# Nanobody design against an Actinomycetes PGM1 C-terminal domain-containing protein

Target sequence: MTVDGERFDVAERPDEPGTYDFTWVTGPNPGYGFTTRVHGADSLSTQQLEDSAREFLGQVDPGTGHIE

Starting nanobody, numbered sequentially along the chain: DVQLVESGGGLVQPGGSLRLSCAASGDITRLYRIGWYRQAPGKQRELVATITSTGMEIYADSVKGRFTISRDNAKNTVYLQMNSLRPEDTAVYYCNAALYRGSSSGGGYWGQGTLVTVSS

Predicted complex (target, then binder):
């Protein structure tokens, strides 16, 4: 999935419905990403997944591509 | 103006637990995003976990499955429950808040930081 020019591989955890692991493919650190969920939700819509990636990107330094 | 005050840091043994608190002086329901970042000595500040006004939680890969962010609007406070702590979790933990969706890091509020040391 692509959000604001960045590509992410998204996988829902098979044993934790509603929890999604994002791998930031275009990021500076291969294999790095984040995990998102909404408390009490069994699944996230495409819009919610896009919003989570947008939130993550807004929290990283665009010059370095990470804040960790 | 919003002021953020962190508390709950301290010395803990590996495998232990701590809960950090971030108390806001303003109305927390006006904040779009609140969360935790940390900075270890000699390292860049990194994302730990954030929660939005819509209830969306984001966790960095380094803490997933071990840390849980939560929000208590009645107490105007956000918590970070840290379990299964490791020596690499040692850092100063900062609370950060953004008023608006899409705000850059320059538009947010930061607390003073609380030190967490994980060592035997």
């Amino acid at each position: 999935m692509t959000v604001d020019g960045e590509r992410f591989d998204v996988a829902e955890r098979p044993d934790e419905p509603g929890t999604y692991d994002f791998t930031w493919v275009t990021g500076p650190n291969p294999g790095y990403g984040f995990t998102t969920r909404v408390h009490g939700a069994d699944s996230l819509s495409t819009q919610q997944l896009e919003d989570s990636a947008r939130e993550f990107l807004g929290q990283v330094d665009p010059g370095t591509g990470h804040i960790e | 103006d919003v002021q953020l005050v962190e508390s709950g840091g301290g010395l803990v043994q590996p495998g232990g637990s701590l809960r950090l608190s971030c108390a806001a002086s303003g109305d927390i329901t006006r904040l779009y995003r609140i969360g935790w970042y940390r900075q270890a000595p000699g390292k860049q500040r990194e994302l730990v976990a954030t929660i939005t006004s819509t209830g969306m939680e984001i966790y960095a890969d380094s803490v997933k499955g071990r840390f849980t962010i939560s929000r208590d609007n009645a107490k105007n406070t956000v918590y970070l429950q840290m379990n299964s702590l490791r020596p690499e979790d040692t850092a100063v933990y900062y609370c950060n808040a953004a008023l608006y969706r899409g705000s850059s890091s320059g538009g947010g509020y930061w607390g003073q930081g609380t030190l967490v040391t994980v060592s035997s």

Binding has not been measured; all structures and outcomes here are computed predictions.

## CDR loops at the target's helix and strand

The first variant combines T29A in CDR1 and S53N in CDR2, where neither original residue steadily contacts the target. The pair is predicted to be affinity-neutral. The new side chains make no steady contact either, and the starting design remains the parent.

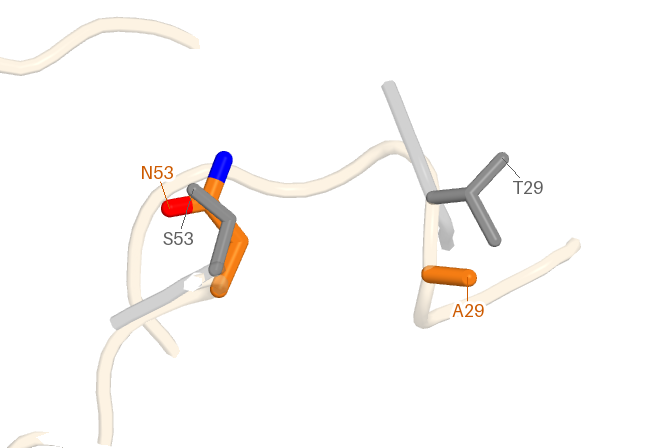
T29A and S53N, with no target residue near enough to draw; close-ups show old side chains in gray, new ones in orange and target residues in blue. These views use one predicted model apiece and draw its polar contacts as dashes; the text counts only contacts that most of the models share.

Y32L replaces a tyrosine that hydrogen-bonds to and packs against target E55. It comes with E57P, at a glutamate that makes backbone hydrogen bonds to target T36 and R37 and a salt bridge with R37. The prediction is that they greatly weaken binding, leaving no reliable pose. Proline lacks both the charge and the backbone NH, so disrupted strand pairing is a likely cause.

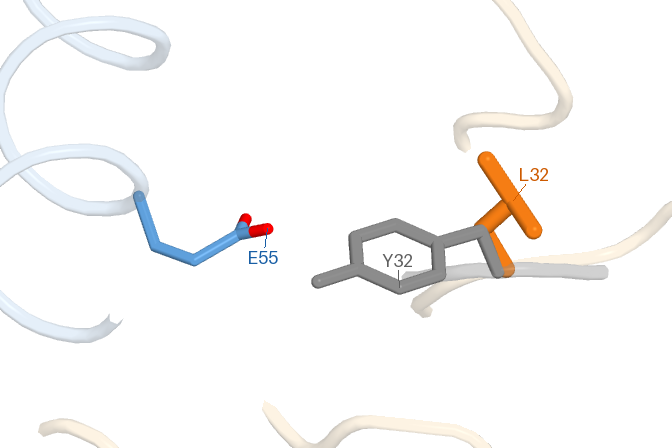
Y32L near target E55, overlaid on the parent's pose.

In CDR3, A98V changes a residue with no steady contact, and S103A one that grazes target G58. With both introduced, the modelled binder is neither tighter nor weaker. Their contacts stay minimal, probably explaining the tolerance, although binder I58 gains packing against target F56.

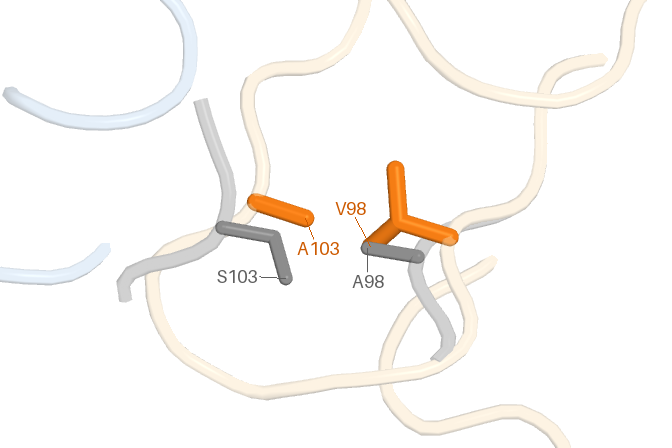
S103A and A98V, with no target residue near enough to draw.

Y32F removes the hydroxyl from the tyrosine at target E55, and T50S trims a threonine that hydrogen-bonds to and packs against target Q59. Predicted affinity holds steady, but the pose shifts. F32 moves to target Q59, S50 loses contact, and binder R33 gives up its salt bridge to target E55. Compensation may come from binder T54 bonding to that glutamate and binder M56 reaching target F34 and F56. The parent is unchanged.

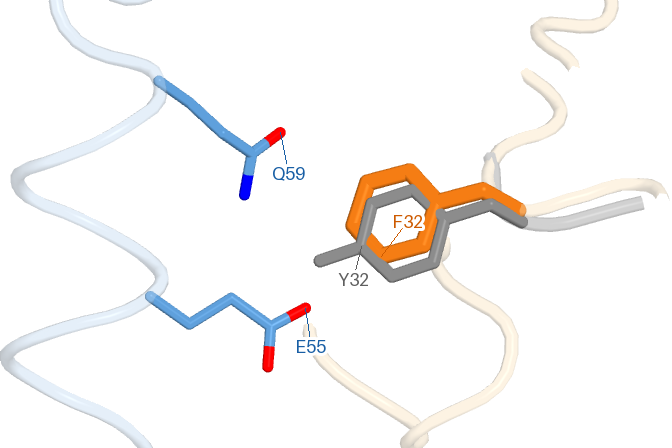
Y32F with target E55 and Q59, the parent overlaid on the new pose.

R33W, T52A, E57D and Y59V come together. In the parent, R33 forms a salt bridge with target E55, T52 packs against it, and E57 and Y59 pair with the target strand at T35 to R37. The variant is expected to be a far inferior binder and has no dependable pose. Disturbing helix and strand contacts at once may be too much.

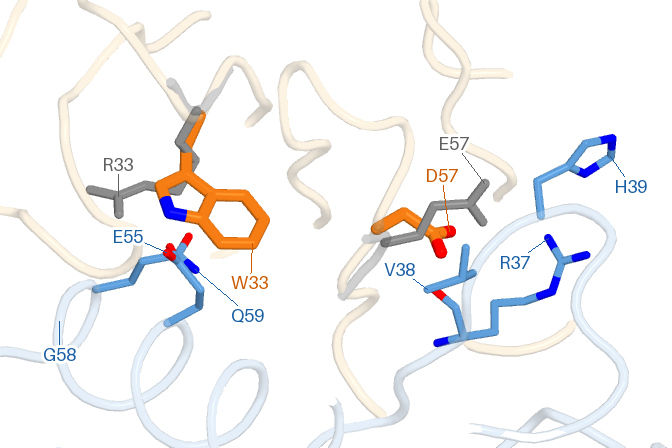
E57D and R33W near target R37, E55 and Q59, overlaid on the parent's pose.

Y32M, E57I and Y59K alter the tyrosine at target E55 and the same two strand-pairing residues. The predicted change in binding is a large decrease, with placement uncertain. Removing an acid and adding a lysine near target R37 plausibly spoils the charge match.

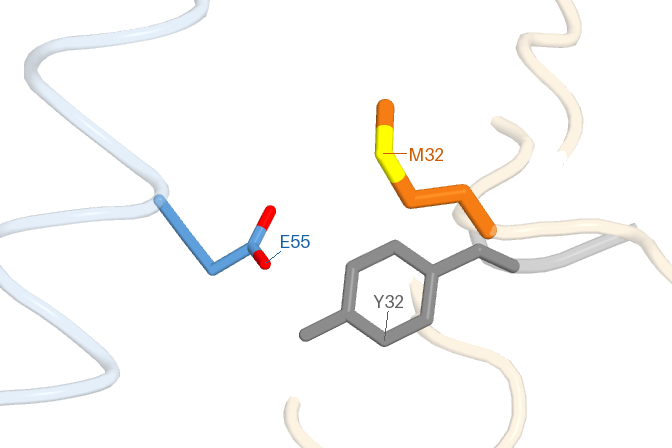
Y32M near target E55, overlaid on the parent's pose.

T50I changes the threonine at target Q59, M56I a methionine lying against target D51 and S52, and G106S a glycine without steady contact. The combination is predicted to enhance affinity and becomes the parent. I50 packs against target Q59 without the hydrogen bond, I56 keeps target S52, and S106 brushes target E68, while binder R45 and L47 lose their packing. Branched hydrophobic side chains may suit these helix contacts, but no substitution is isolated.

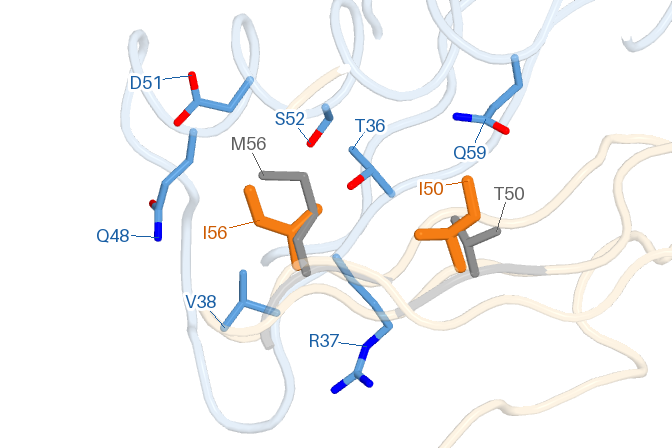
M56I and T50I with target residues including D51, S52 and Q59.

## CDR2 packing and the CDR3 edge

Y32D and R33F replace two partners of target E55. They are joined by I56F, at target S52, and S105H, at a serine skimming target Q59 and I67. The model suggests that these weaken binding sharply, and it cannot settle on a pose. Adding an acid and removing a base beside target E55 probably causes repulsion.

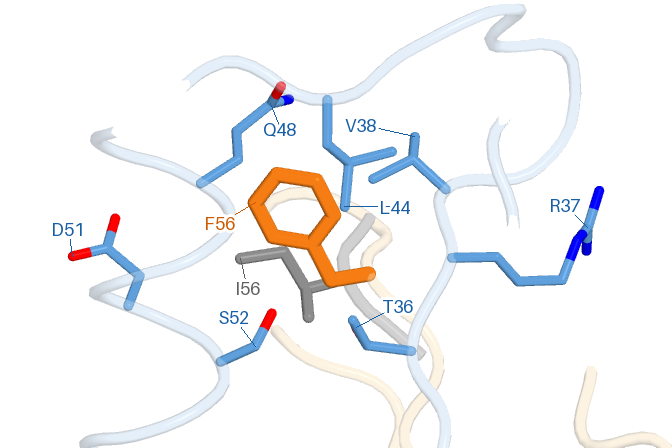
I56F near target Q48, D51 and S52, overlaid on the parent's pose.

I56M and S106G restore the starting residues by target S52 and E68, while S103R replaces a serine making a backbone hydrogen bond to target Q59. Predicted binding is no tighter or weaker, so the parent stays. M56 spans target Q48, D51 and S52, and G106 loses contact. R103 bonds to the target V60 backbone and forms a salt bridge with target E68. These gains may merely offset the reversions.

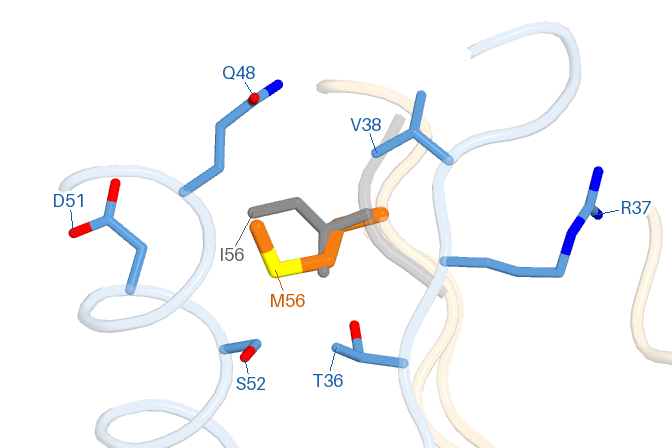
I56M with target residues including Q48, D51 and S52.

I56V shortens the side chain at target S52, and Y59F alters the residue paired with target T35. S104V and S105E replace serines lightly touching target G58, and Q59 and I67, respectively. Computed affinity falls steeply, and no pose is trustworthy. Reduced packing or an acid near target E68 could contribute, but the cause is unresolved.

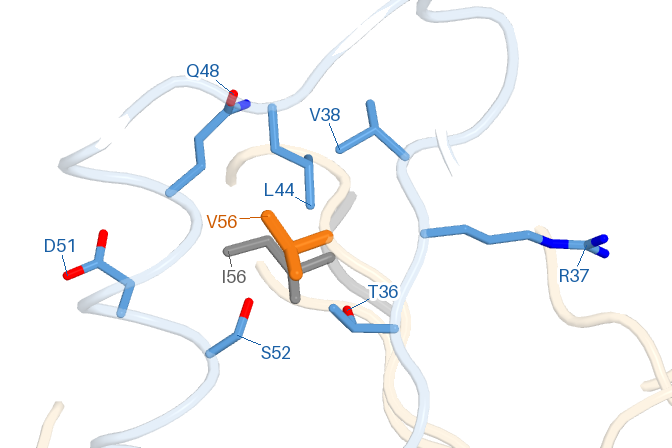
I56V with target residues including R37, D51 and S52.

R33L removes the salt bridge to target E55, and I58W enlarges an isoleucine nestled against target F34, S52 and E55. Y59H and S105Q change the residues at target T35 and beside target Q59 and I67. The binder is predicted to be far inferior, with no convincing pose. Tryptophan may be too large for the space between the target's strand and helix.

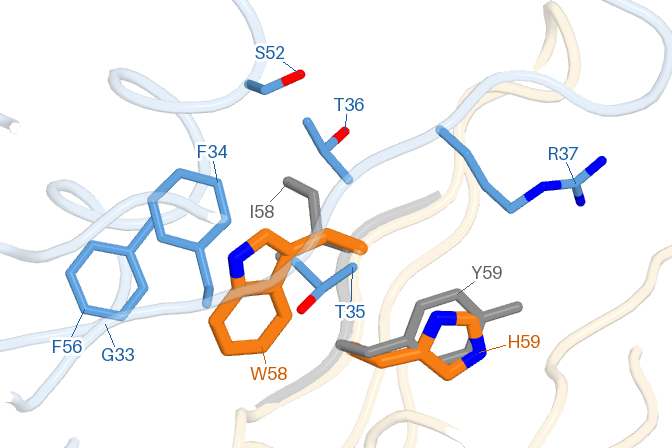
I58W and Y59H near target F34, T35, S52 and F56, overlaid on the parent's pose.

G55V adds a side chain close to target R37, V38 and H39. I58T makes the isoleucine at target F34 smaller and polar, and S103Y replaces the serine bonded to target Q59. The predicted result is a large decrease in binding, without a reliable pose. Valine could strain the CDR2 turn, and threonine probably fits the aromatic patch poorly.

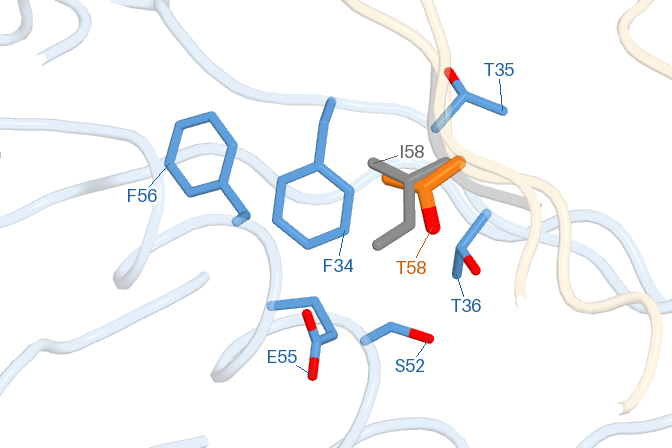
I58T near target F34, S52, E55 and F56, overlaid on the parent's pose.

## The target's tail, helix and strand

L99K changes a leucine with no steady contact, and S105P the serine skimming target Q59 and I67. This variant is predicted to enhance affinity and becomes the parent. K99 still makes no steady contact, but P105 packs against target Q59 and E68, and binder S106 gains a backbone hydrogen bond with target E68. Proline plausibly holds CDR3 in a shape that pairs with the target's tail, though it is not tested alone.

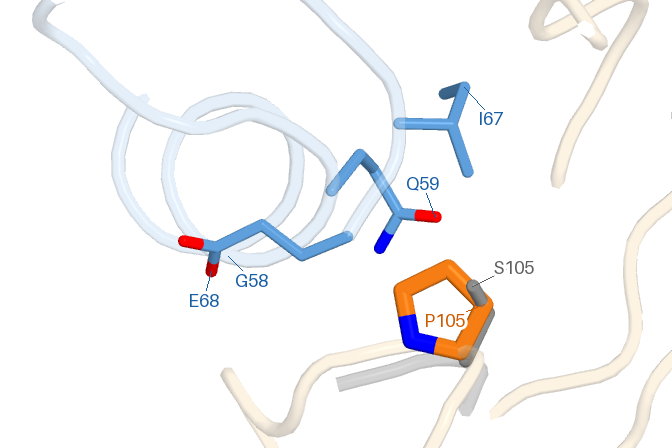
S105P with target G58, Q59, I67 and E68.

Y32H and T52N replace residues that respectively pack against and graze target E55. They come with T54S, which has no steady contact, and S103T, at the fringe of target G58 and Q59. The prediction is that the set strengthens binding, and it is carried forward. H32 and N52 both hydrogen-bond to target E55, while S54 and T103 contribute little contact. Binder I56 and I58 gain packing against target D51 and F56, respectively. Binder R33 and R101 lose their salt bridges, and binder G102 its bond to target E55, suggesting that well-placed donors and closer packing can outweigh exposed charge pairs.

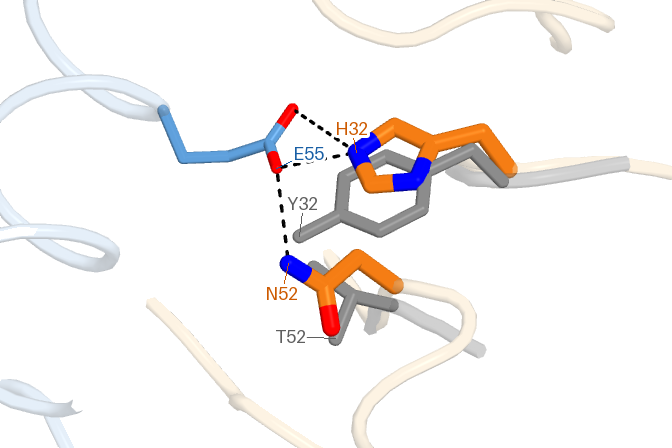
Y32H and T52N with target E55.

I50M changes the isoleucine at target Q59, while E57D and Y59Q alter the strand-pairing residues, both of which pack against target R37. Once they are introduced, the modelled binder is much weaker. The backbone hydrogen bonds survive, but D57 lacks the salt bridge and binder Q59 loses the packing against target R37. M50 shifts to target E55, and binder R33 regains its salt bridge there. Backbone pairing alone therefore seems insufficient.

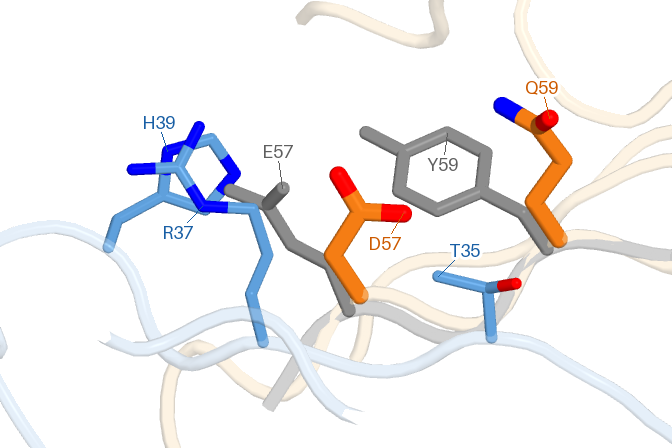
E57D and Y59Q with target T35, R37 and H39.

R33K changes an arginine now only brushing target E55 and Q59, and I58M the isoleucine against target F34, S52, E55 and F56. P105D replaces the proline at target Q59, I67 and E68, and S106L the serine bonded to target E68. Predicted affinity drops heavily, and the pose becomes uncertain. Lost loop rigidity and an acid facing the acidic tail are plausible causes, as is altered packing at binder position 58.

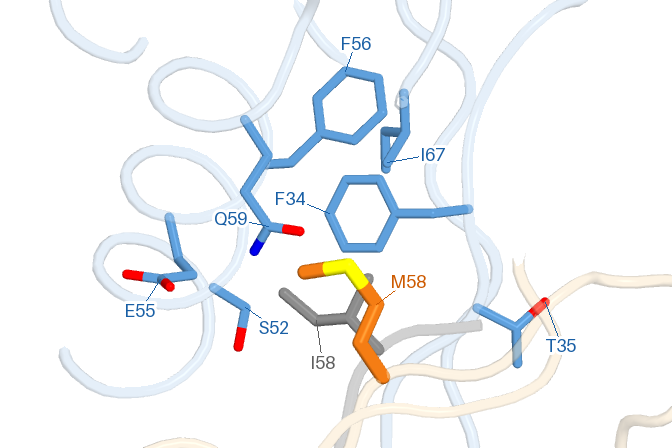
I58M with target residues including F34, S52, E55 and F56.

G55T adds bulk beside target R37 to H39, E57M removes the charge facing target R37, and S106G strips the hydroxyl bonded to the target E68 backbone. The variant is expected to be far inferior, again with no dependable pose. The missing salt bridge and a strained CDR2 turn may both contribute.

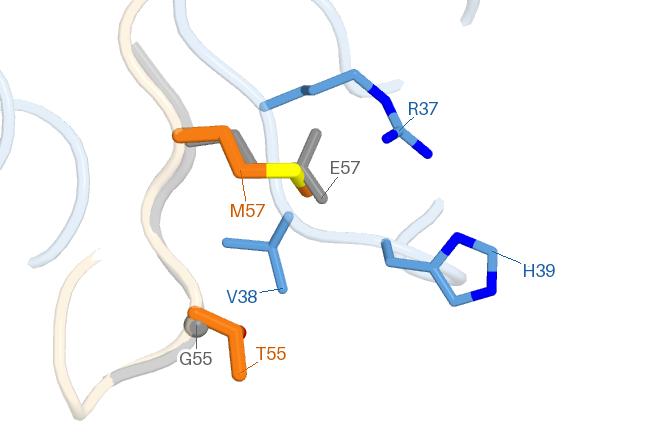
E57M and G55T near target R37, V38 and H39, overlaid on the parent's pose.

## What the target wants from a binder

The best design carries Y32H, T50I, T52N, T54S, M56I, L99K, S103T, S105P and G106S. It is predicted to bind far better than the starting design, with a confidently modelled interface.

Final sequence: DVQLVESGGGLVQPGGSLRLSCAASGDITRLHRIGWYRQAPGKQRELVAIINSSGIEIYADSVKGRFTISRDNAKNTVYLQMNSLRPEDTAVYYCNAAKYRGTSPSGGYWGQGTLVTVSS

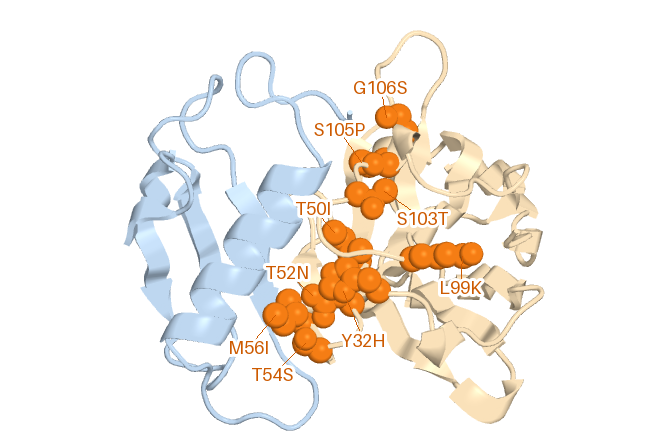
The final complex, with the target in pale blue, the binder in pale orange and side chains changed from the start as orange spheres.

The predictions favor a CDR2 that pairs with target T35 to R37, with binder E57 supplying a salt bridge to target R37 and binder Y59 packing against it. Binder I58 fits against target F34 and F56, and framework D61 bonds to the backbone of target G33 and F34. Every variant altering binder G55, E57, I58 or Y59 fares far worse, although each includes other substitutions.

Along the helix, they favor hydrogen-bond donors at binder 32 and 52 for target E55. Isoleucine at binder 50 and framework Y37 suit target Q59, and isoleucine or methionine at binder 56 suits target D51 and S52. At the tail, they favor binder P105 followed by a serine that bonds to the target E68 backbone.

The predictions argue against acids near target E55 or E68, against shortening or neutralizing binder E57, and against adding bulk at binder 55 or 58. Binder positions 29, 53, 98 and 103 appear more forgiving.